The binder covers a surface of the ketopantoate reductase N-terminal domain-containing protein, a eukaryotic target, that is made mostly of loops. These present exposed backbone, nonpolar patches and many arginines and lysines.

Target sequence: MAQQPFVIVGGGRVGQALADMGAGQDVLVRRGEAVSGPPGPIVVCTRNDDLQAVVDATPAERRQGKQAAREAGHLVWIQNGMLQPWLDERGLGETTQVLVYFAVAKKGDPPTDGKTDVNPEGLTAAYGPHAAAVAARLHSAGLSCKVLDKGEFAKCMLEKLVWICAFMLVGARHGGCTVGEVESQHTGEVSQLIGQLAAAGSAALGITLDSGVPERLLAYARSVAHFPTAVKEFQWRNGYFYGLSQQAQAAGQPDPCPTHTAWLKEAGAI

Starting minibinder, 72 residues: SFLDEGGDNVSEEDKEILEKKFEEMTEKYGKSLKKLAKEKNEKAVYLPVAEFNADLDDDLQDLMADIVLKMV

Here is the predicted structure of the unmutated complex.
Amino acid sequence: MAQQPFVIVGGGRVGQALADMGAGQDVLVRRGEAVSGPPGPIVVCTRNDDLQAVVDATPAERRQGKQAAREAGHLVWIQNGMLQPWLDERGLGETTQVLVYFAVAKKGDPPTDGKTDVNPEGLTAAYGPHAAAVAARLHSAGLSCKVLDKGEFAKCMLEKLVWICAFMLVGARHGGCTVGEVESQHTGEVSQLIGQLAAAGSAALGITLDSGVPERLLAYARSVAHFPTAVKEFQWRNGYFYGLSQQAQAAGQPDPCPTHTAWLKEAGAI
Amino acid sequence: SFLDEGGDNVSEEDKEILEKKFEEMTEKYGKSLKKLAKEKNEKAVYLPVAEFNADLDDDLQDLMADIVLKMV
Repeated sequence: MAQQPFVIVGGGRVGQALADMGAGQDVLVRRGEAVSGPPGPIVVCTRNDDLQAVVDATPAERRQGKQAAREAGHLVWIQNGMLQPWLDERGLGETTQVLVYFAVAKKGDPPTDGKTDVNPEGLTAAYGPHAAAVAARLHSAGLSCKVLDKGEFAKCMLEKLVWICAFMLVGARHGGCTVGEVESQHTGEVSQLIGQLAAAGSAALGITLDSGVPERLLAYARSVAHFPTAVKEFQWRNGYFYGLSQQAQAAGQPDPCPTHTAWLKEAGAI
Repeated sequence: SFLDEGGDNVSEEDKEILEKKFEEMTEKYGKSLKKLAKEKNEKAVYLPVAEFNADLDDDLQDLMADIVLKMV
């Protein structure tokens, strides 16, 4: 099968792995460089702190596409966190997003797919005009990737966001224990946050999550049991849910996530 | 100093950051990482180390993991 060349922004572990999966025709762009290269996907593999600089360095016709020709923009986002509001503010809300679950331990290592006993099909999901091209690249390397419509992708994205926010906060409040310790020793606390955050997030996004949320999230925790916990990238992660709490309070309504808010205060994150 | 193990080309500003993160990581996860290396294999520590240091450039994450591997 012919390989679609990518422009890959960011030459870290994920960016290098995507290039290694290809046929050698990708263009690697370093952070801070002008974004140029062959037509097709521009896969942004930088940290969230660098996203605005990548937007600024990308030619307008590649960011948003040609509306009259119904050509969508070429940017592909792979970062964790609640990206949609940030993208919407920039006119990028219909660009491609990939919820990446494969892991690369060291730069140059082959990736390990993100499969669990509950999700043996793999958890990686993609949405957008270039989702099929990214999925084909991952499939050619033996990695899973589901291509979803916007609504189904939003469910997967919310579940990963809930997982991050719940496990990282519970772990942080217990001395920064591992994900596996949260799963095995603090199951009640993390399940409580999963419930609060899933309910608040699904209401805010106007979606309904499929049944079995706790089971899927606990299974993923077991698959990454030795991962550390800490509240990081607050504005993209826990800060989304804290923003929902602040909006409710400003409107004179009960906090939808009262335990989450209390534990954020305890951790000094707010 | 853990920087004596391979940090010669690291800027002075980055050295201070790396030393703080190494101390925190070993204090909080040193026992867990040692247990992981013993029960599975030494390379199993790379993903947890990378995740702890996700705010650093990937080359610094790899350097941190290489140093941890020498110490576990």

All structures and binding outcomes here are computed predictions, not measurements. Each variant is built on the parent sequence, meaning the best design up to that point, and edits always refer to the binder.

## E51Q/A54M

Binder E51 lies against target F227 and P228, while A54, in a loop, only grazes target R47 and K232. Relative to the starting design, E51Q/A54M makes the predicted interaction much stronger.

Q51 keeps the same neighbours, and M54 packs against target K232 and E233. Methionine may cover their aliphatic stems, and a neutral amide may suit the nonpolar patch better than a carboxylate, but the two effects cannot be separated. Both edits are carried forward.

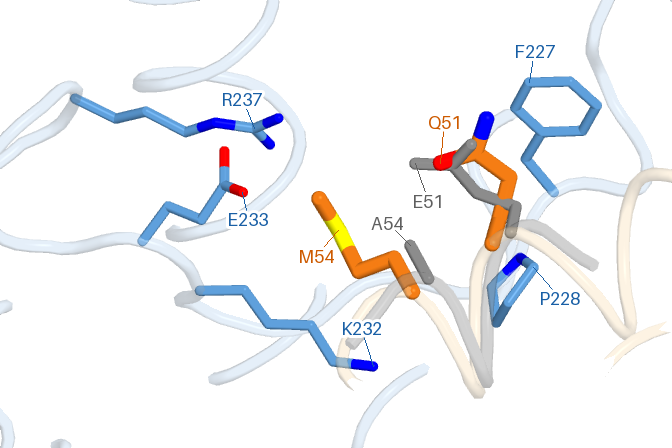
E51Q/A54M near target F227, P228, K232, E233 and R237, with old side chains gray, new ones orange and target residues blue. These views use one predicted model apiece and draw its polar contacts as dashes; the text goes by what most predictions agree on, which may be fewer bonds.

## I17L/Y29Q

I17 in helix 2 makes no lasting target contact. Y29 in helix 3 hydrogen-bonds to the target backbone at G176 and T229 and rests on G176 and P228. Under I17L/Y29Q, predicted affinity drops sharply.

The variant has no reliably modelled binding position. Loss of the ring's packing in this parent sequence, or a shift within the binder caused by L17, could be responsible.

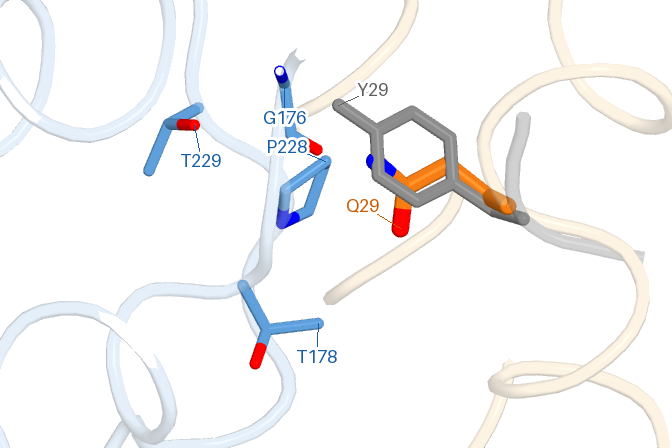
Y29Q overlaid on the parent's pose, with target G176, T178, P228 and T229.

## N53F/L63K

Loop residue N53 brushes target K232, and L63 in helix 5 has no consistent target partner. With N53F/L63K, the result is expected to be a far looser binder than the parent sequence.

No dependable complex emerges. The sparse original contacts do not explain this, though the edits may disturb the binder's own fold.

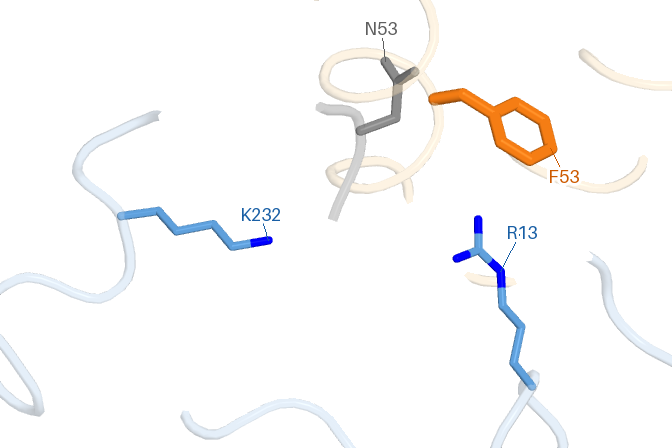
N53F with target R13 and K232.

## Y29M/Q61F

Y29 bridges the backbone of target G176 and T229, and Q61 in helix 5 hydrogen-bonds to target R13. Y29M/Q61F probably impairs binding, by a wide predicted margin.

The binder's placement becomes uncertain. Neither new side chain can donate a hydrogen bond, so polar links may be lost at two separate sites.

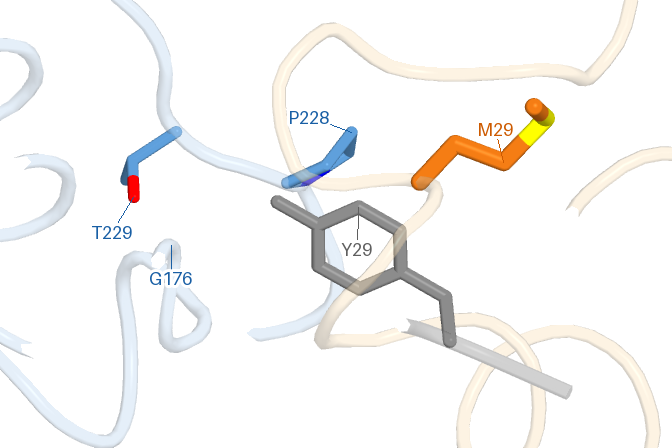
Y29M overlaid on the parent's pose, with target G176, P228 and T229.

## Y46V/P48V

In helix 4, Y46 leans on target A105 and K106, and P48 on target H226. Set against the parent sequence, the Y46V/P48V variant is predicted to bind much more weakly.

It settles into no clear pose. Valine covers less surface than tyrosine, and two β-branched residues may destabilize the helix, though neither edit can be singled out.

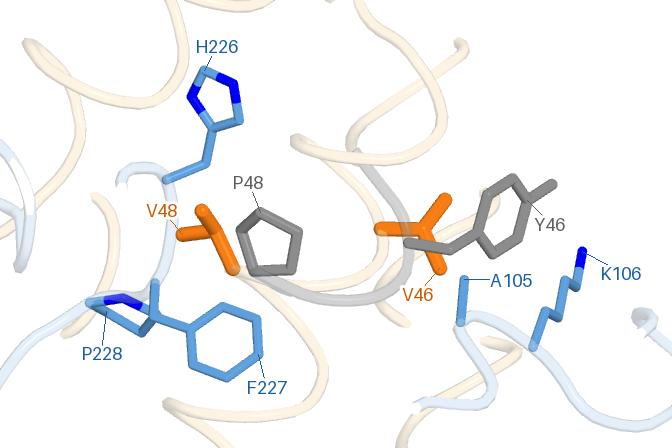
Y46V/P48V with target A105, K106, H226, F227 and P228.

## D55Q/D59Q

Loop residue D55 makes only glancing contact with target R47 and K232, while D59 in helix 5 forms a salt bridge with target K107. Relative to the parent sequence, D55Q/D59Q makes the modelled interaction far weaker.

The new contacts cannot be established. Removing two negative charges plausibly reduces attraction to this basic surface.

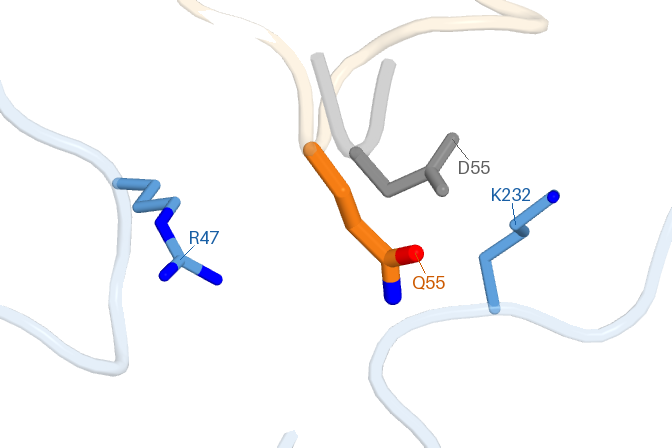
D55Q with target R47 and K232.

## F52N/D62P

F52 in helix 4 sits on target P228, and its backbone hydrogen-bonds to target K232. D62 touches target K106 and bonds to the backbone of K107. Under F52N/D62P, computed affinity falls steeply.

No trustworthy pose remains. Proline probably distorts helix 5 as well as removing a carboxylate, and asparagine gives up aromatic bulk.

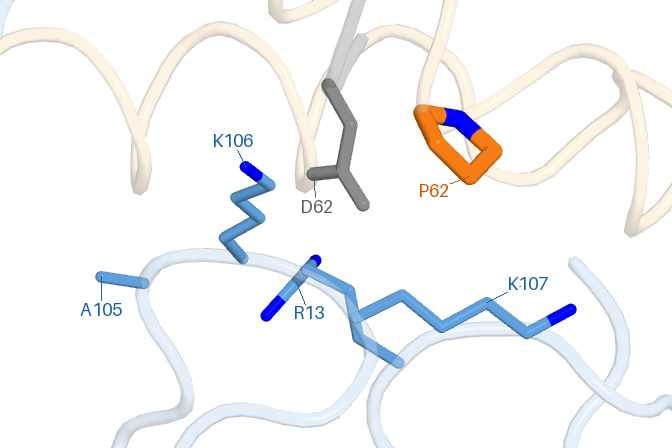
D62P with target R13, A105, K106 and K107.

## K21Y/D58V

K21 in helix 2 lies near the like charge of target K232. D58 in helix 5 nestles against target G12 and R13, bonding to the arginine's backbone and pairing with its charge. K21Y/D58V yields a much looser predicted binder than the parent sequence.

The binding geometry is unresolved. Losing the aspartate's interactions likely outweighs any relief of lysine repulsion.

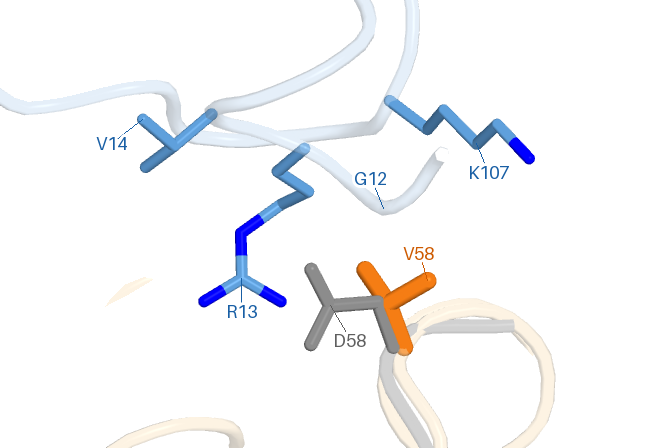
D58V overlaid on the parent's pose, with target G12, R13, V14 and K107.

## Y29Q/P48F

Y29 contacts target G176, P228 and T229, while P48 rests on target H226. Y29Q/P48F probably improves binding, and the predicted gain is large.

Q29 keeps the packing on G176 and the backbone bond to T229, and F48 now covers P228. Binder T26 and K28 gain hydrogen bonds to the target backbone at G175 and H174, respectively. In exchange, binder K43 loses a salt bridge to target D109, L47 leaves target A103, and F52 leaves P228.

Because Y29Q fares poorly alongside I17L, context appears to matter. F48 may replace the tyrosine's packing on P228 while the slimmer glutamine lets its neighbours approach the target. Both edits join the parent sequence.

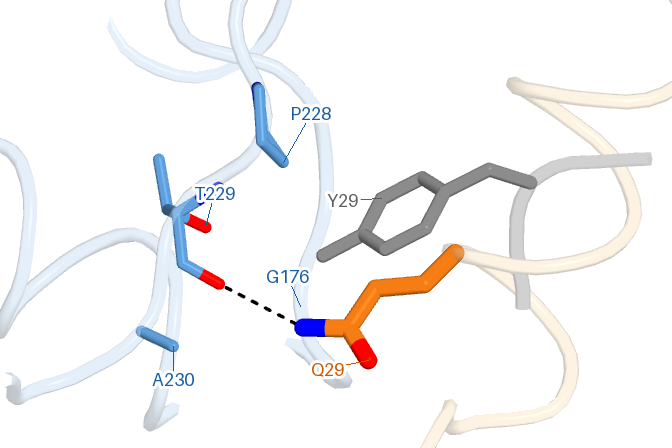
Y29Q with target G176, P228, T229 and A230.

## L47H/D59E

Binder L47 in helix 4 touches target A105 and F227, and D59 pairs with target K107. The L47H/D59E variant and the parent sequence are predicted to bind about equally.

H47 adds contacts with target A103 and V104, and E59 preserves the salt bridge. The cost of burying a more polar side chain may offset the extra packing. Neither edit is kept.

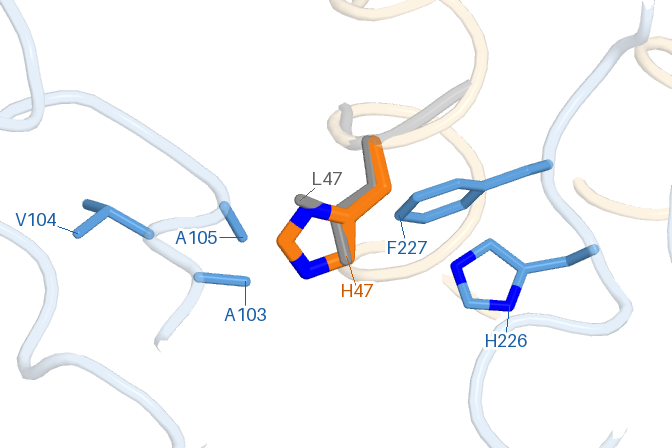
L47H with target A103, V104, A105, H226 and F227.

## T26N/L56Y

Both positions lie in binder loops. T26 packs against target G175 and bonds to its backbone, while L56 just reaches target R47. Relative to the parent sequence, T26N/L56Y makes the predicted interaction weaker.

N26 holds no steady contact, and Y56 stays marginal. Binder K28 loses target H174 and G175, although Q29 and F52 gain packing on target P228. The loosened grip around G175 is the likeliest cause.

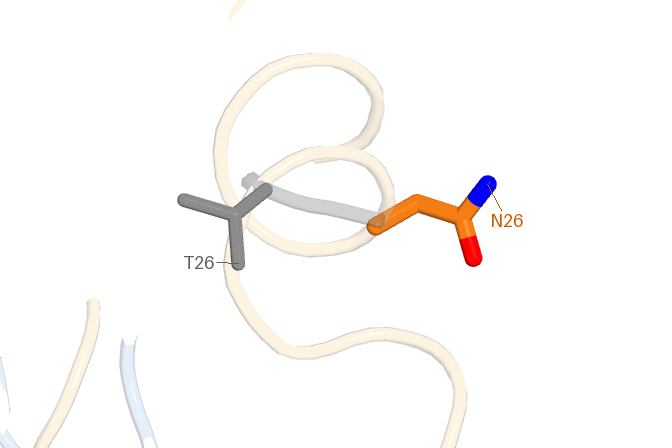
T26N, with the parent binder overlaid on the new pose and no target residue near enough to draw.

## Q29N/Y46E

Q29 touches target G176 and bonds to the backbone of T229. Y46 lies on target A105 and K106 and hydrogen-bonds to the lysine. Under Q29N/Y46E, expected affinity declines greatly.

N29 bonds to the backbone of both G176 and T229, yet binder T26 and K28 lose their hydrogen bonds. E46 keeps its packing partners but sits near target D109. Repulsion between these acids, or a shift imposed by the shorter N29, could explain the loss.

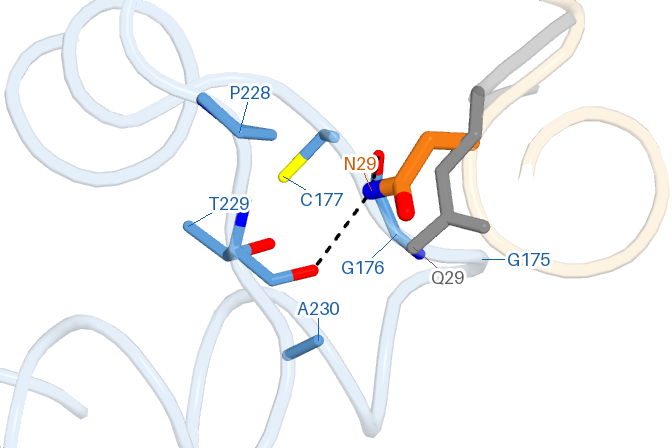
Q29N with target G175, G176, C177, P228, T229 and A230.

## Q29Y/D57Q

Q29 lies against target G176 and T229, and loop residue D57 forms salt bridges with target R31 and R47. With Q29Y/D57Q, the modelled binder is far looser than the parent sequence.

Y29 bonds to the target backbone at G176, C177 and T229, but binder T26 and K28 again lose their bonds, and Q57 only skims the arginines. The tyrosine's added contacts apparently cannot make up for these losses.

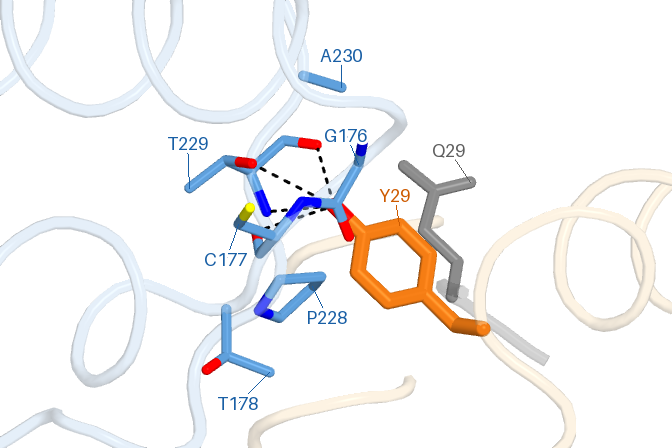
Q29Y with target G176, C177, T178, P228, T229 and A230.

## L36E/A50R

L36 in helix 3 packs against target H226, and A50 in helix 4 lightly touches target R13. L36E/A50R is predicted to impair binding severely.

E36 loses H226. R50 bonds to the backbone of target V104 but presses its positive charge against R13, and binder T26 releases target G175. Lost packing and charge repulsion may both contribute.

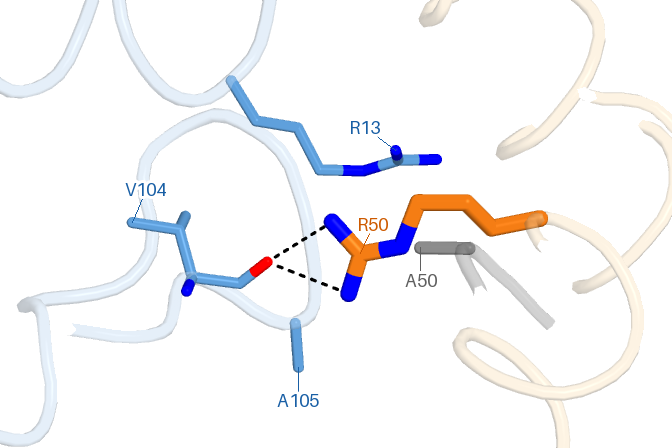
A50R with target R13, V104 and A105.

## The resulting design

The best design carries Y29Q/P48F/E51Q/A54M. Its interface is confidently modelled, and it is predicted to bind far better than the start.

Final sequence: SFLDEGGDNVSEEDKEILEKKFEEMTEKQGKSLKKLAKEKNEKAVYLFVAQFNMDLDDDLQDLMADIVLKMV

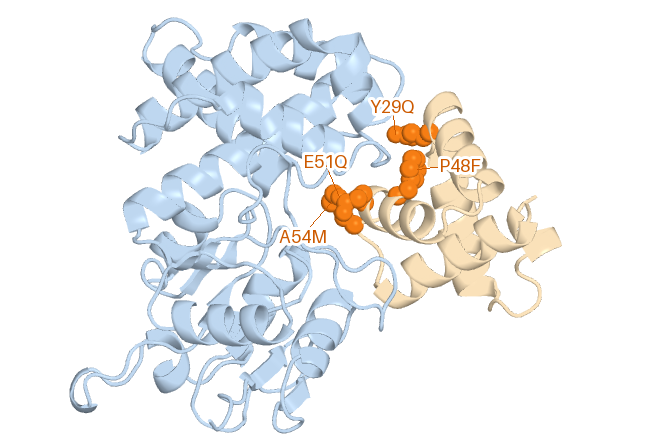
The final complex, with the target pale blue, the binder pale orange and side chains that differ from the start as orange spheres.

## What this target wants

The predictions favor acidic binder residues facing the target's basic ones: D57 with R31 and R47, D58 with R13, and D59, D62 and D66 along K106 and K107. Glutamate also appears tolerated at position 59.

They also favor nonpolar or aromatic side chains at binder positions 36, 46, 47 and 48, covering target A105, K106 and H226 to P228. Neutral Q51 and long, flexible M54, introduced together, extend this cover to target K232 and E233. Binder T26, K28 and Q29 supply hydrogen bonds to exposed target backbone, and every variant that loses the T26 contact is predicted to bind less well.

Since all edits come in pairs, individual effects remain inferences. With that caveat, the predictions argue against neutralizing the interface acids, placing like charges near target R13 or D109, and introducing proline or valine into the contacting helices. Extra contacts at one position seem worth little if established ones break elsewhere.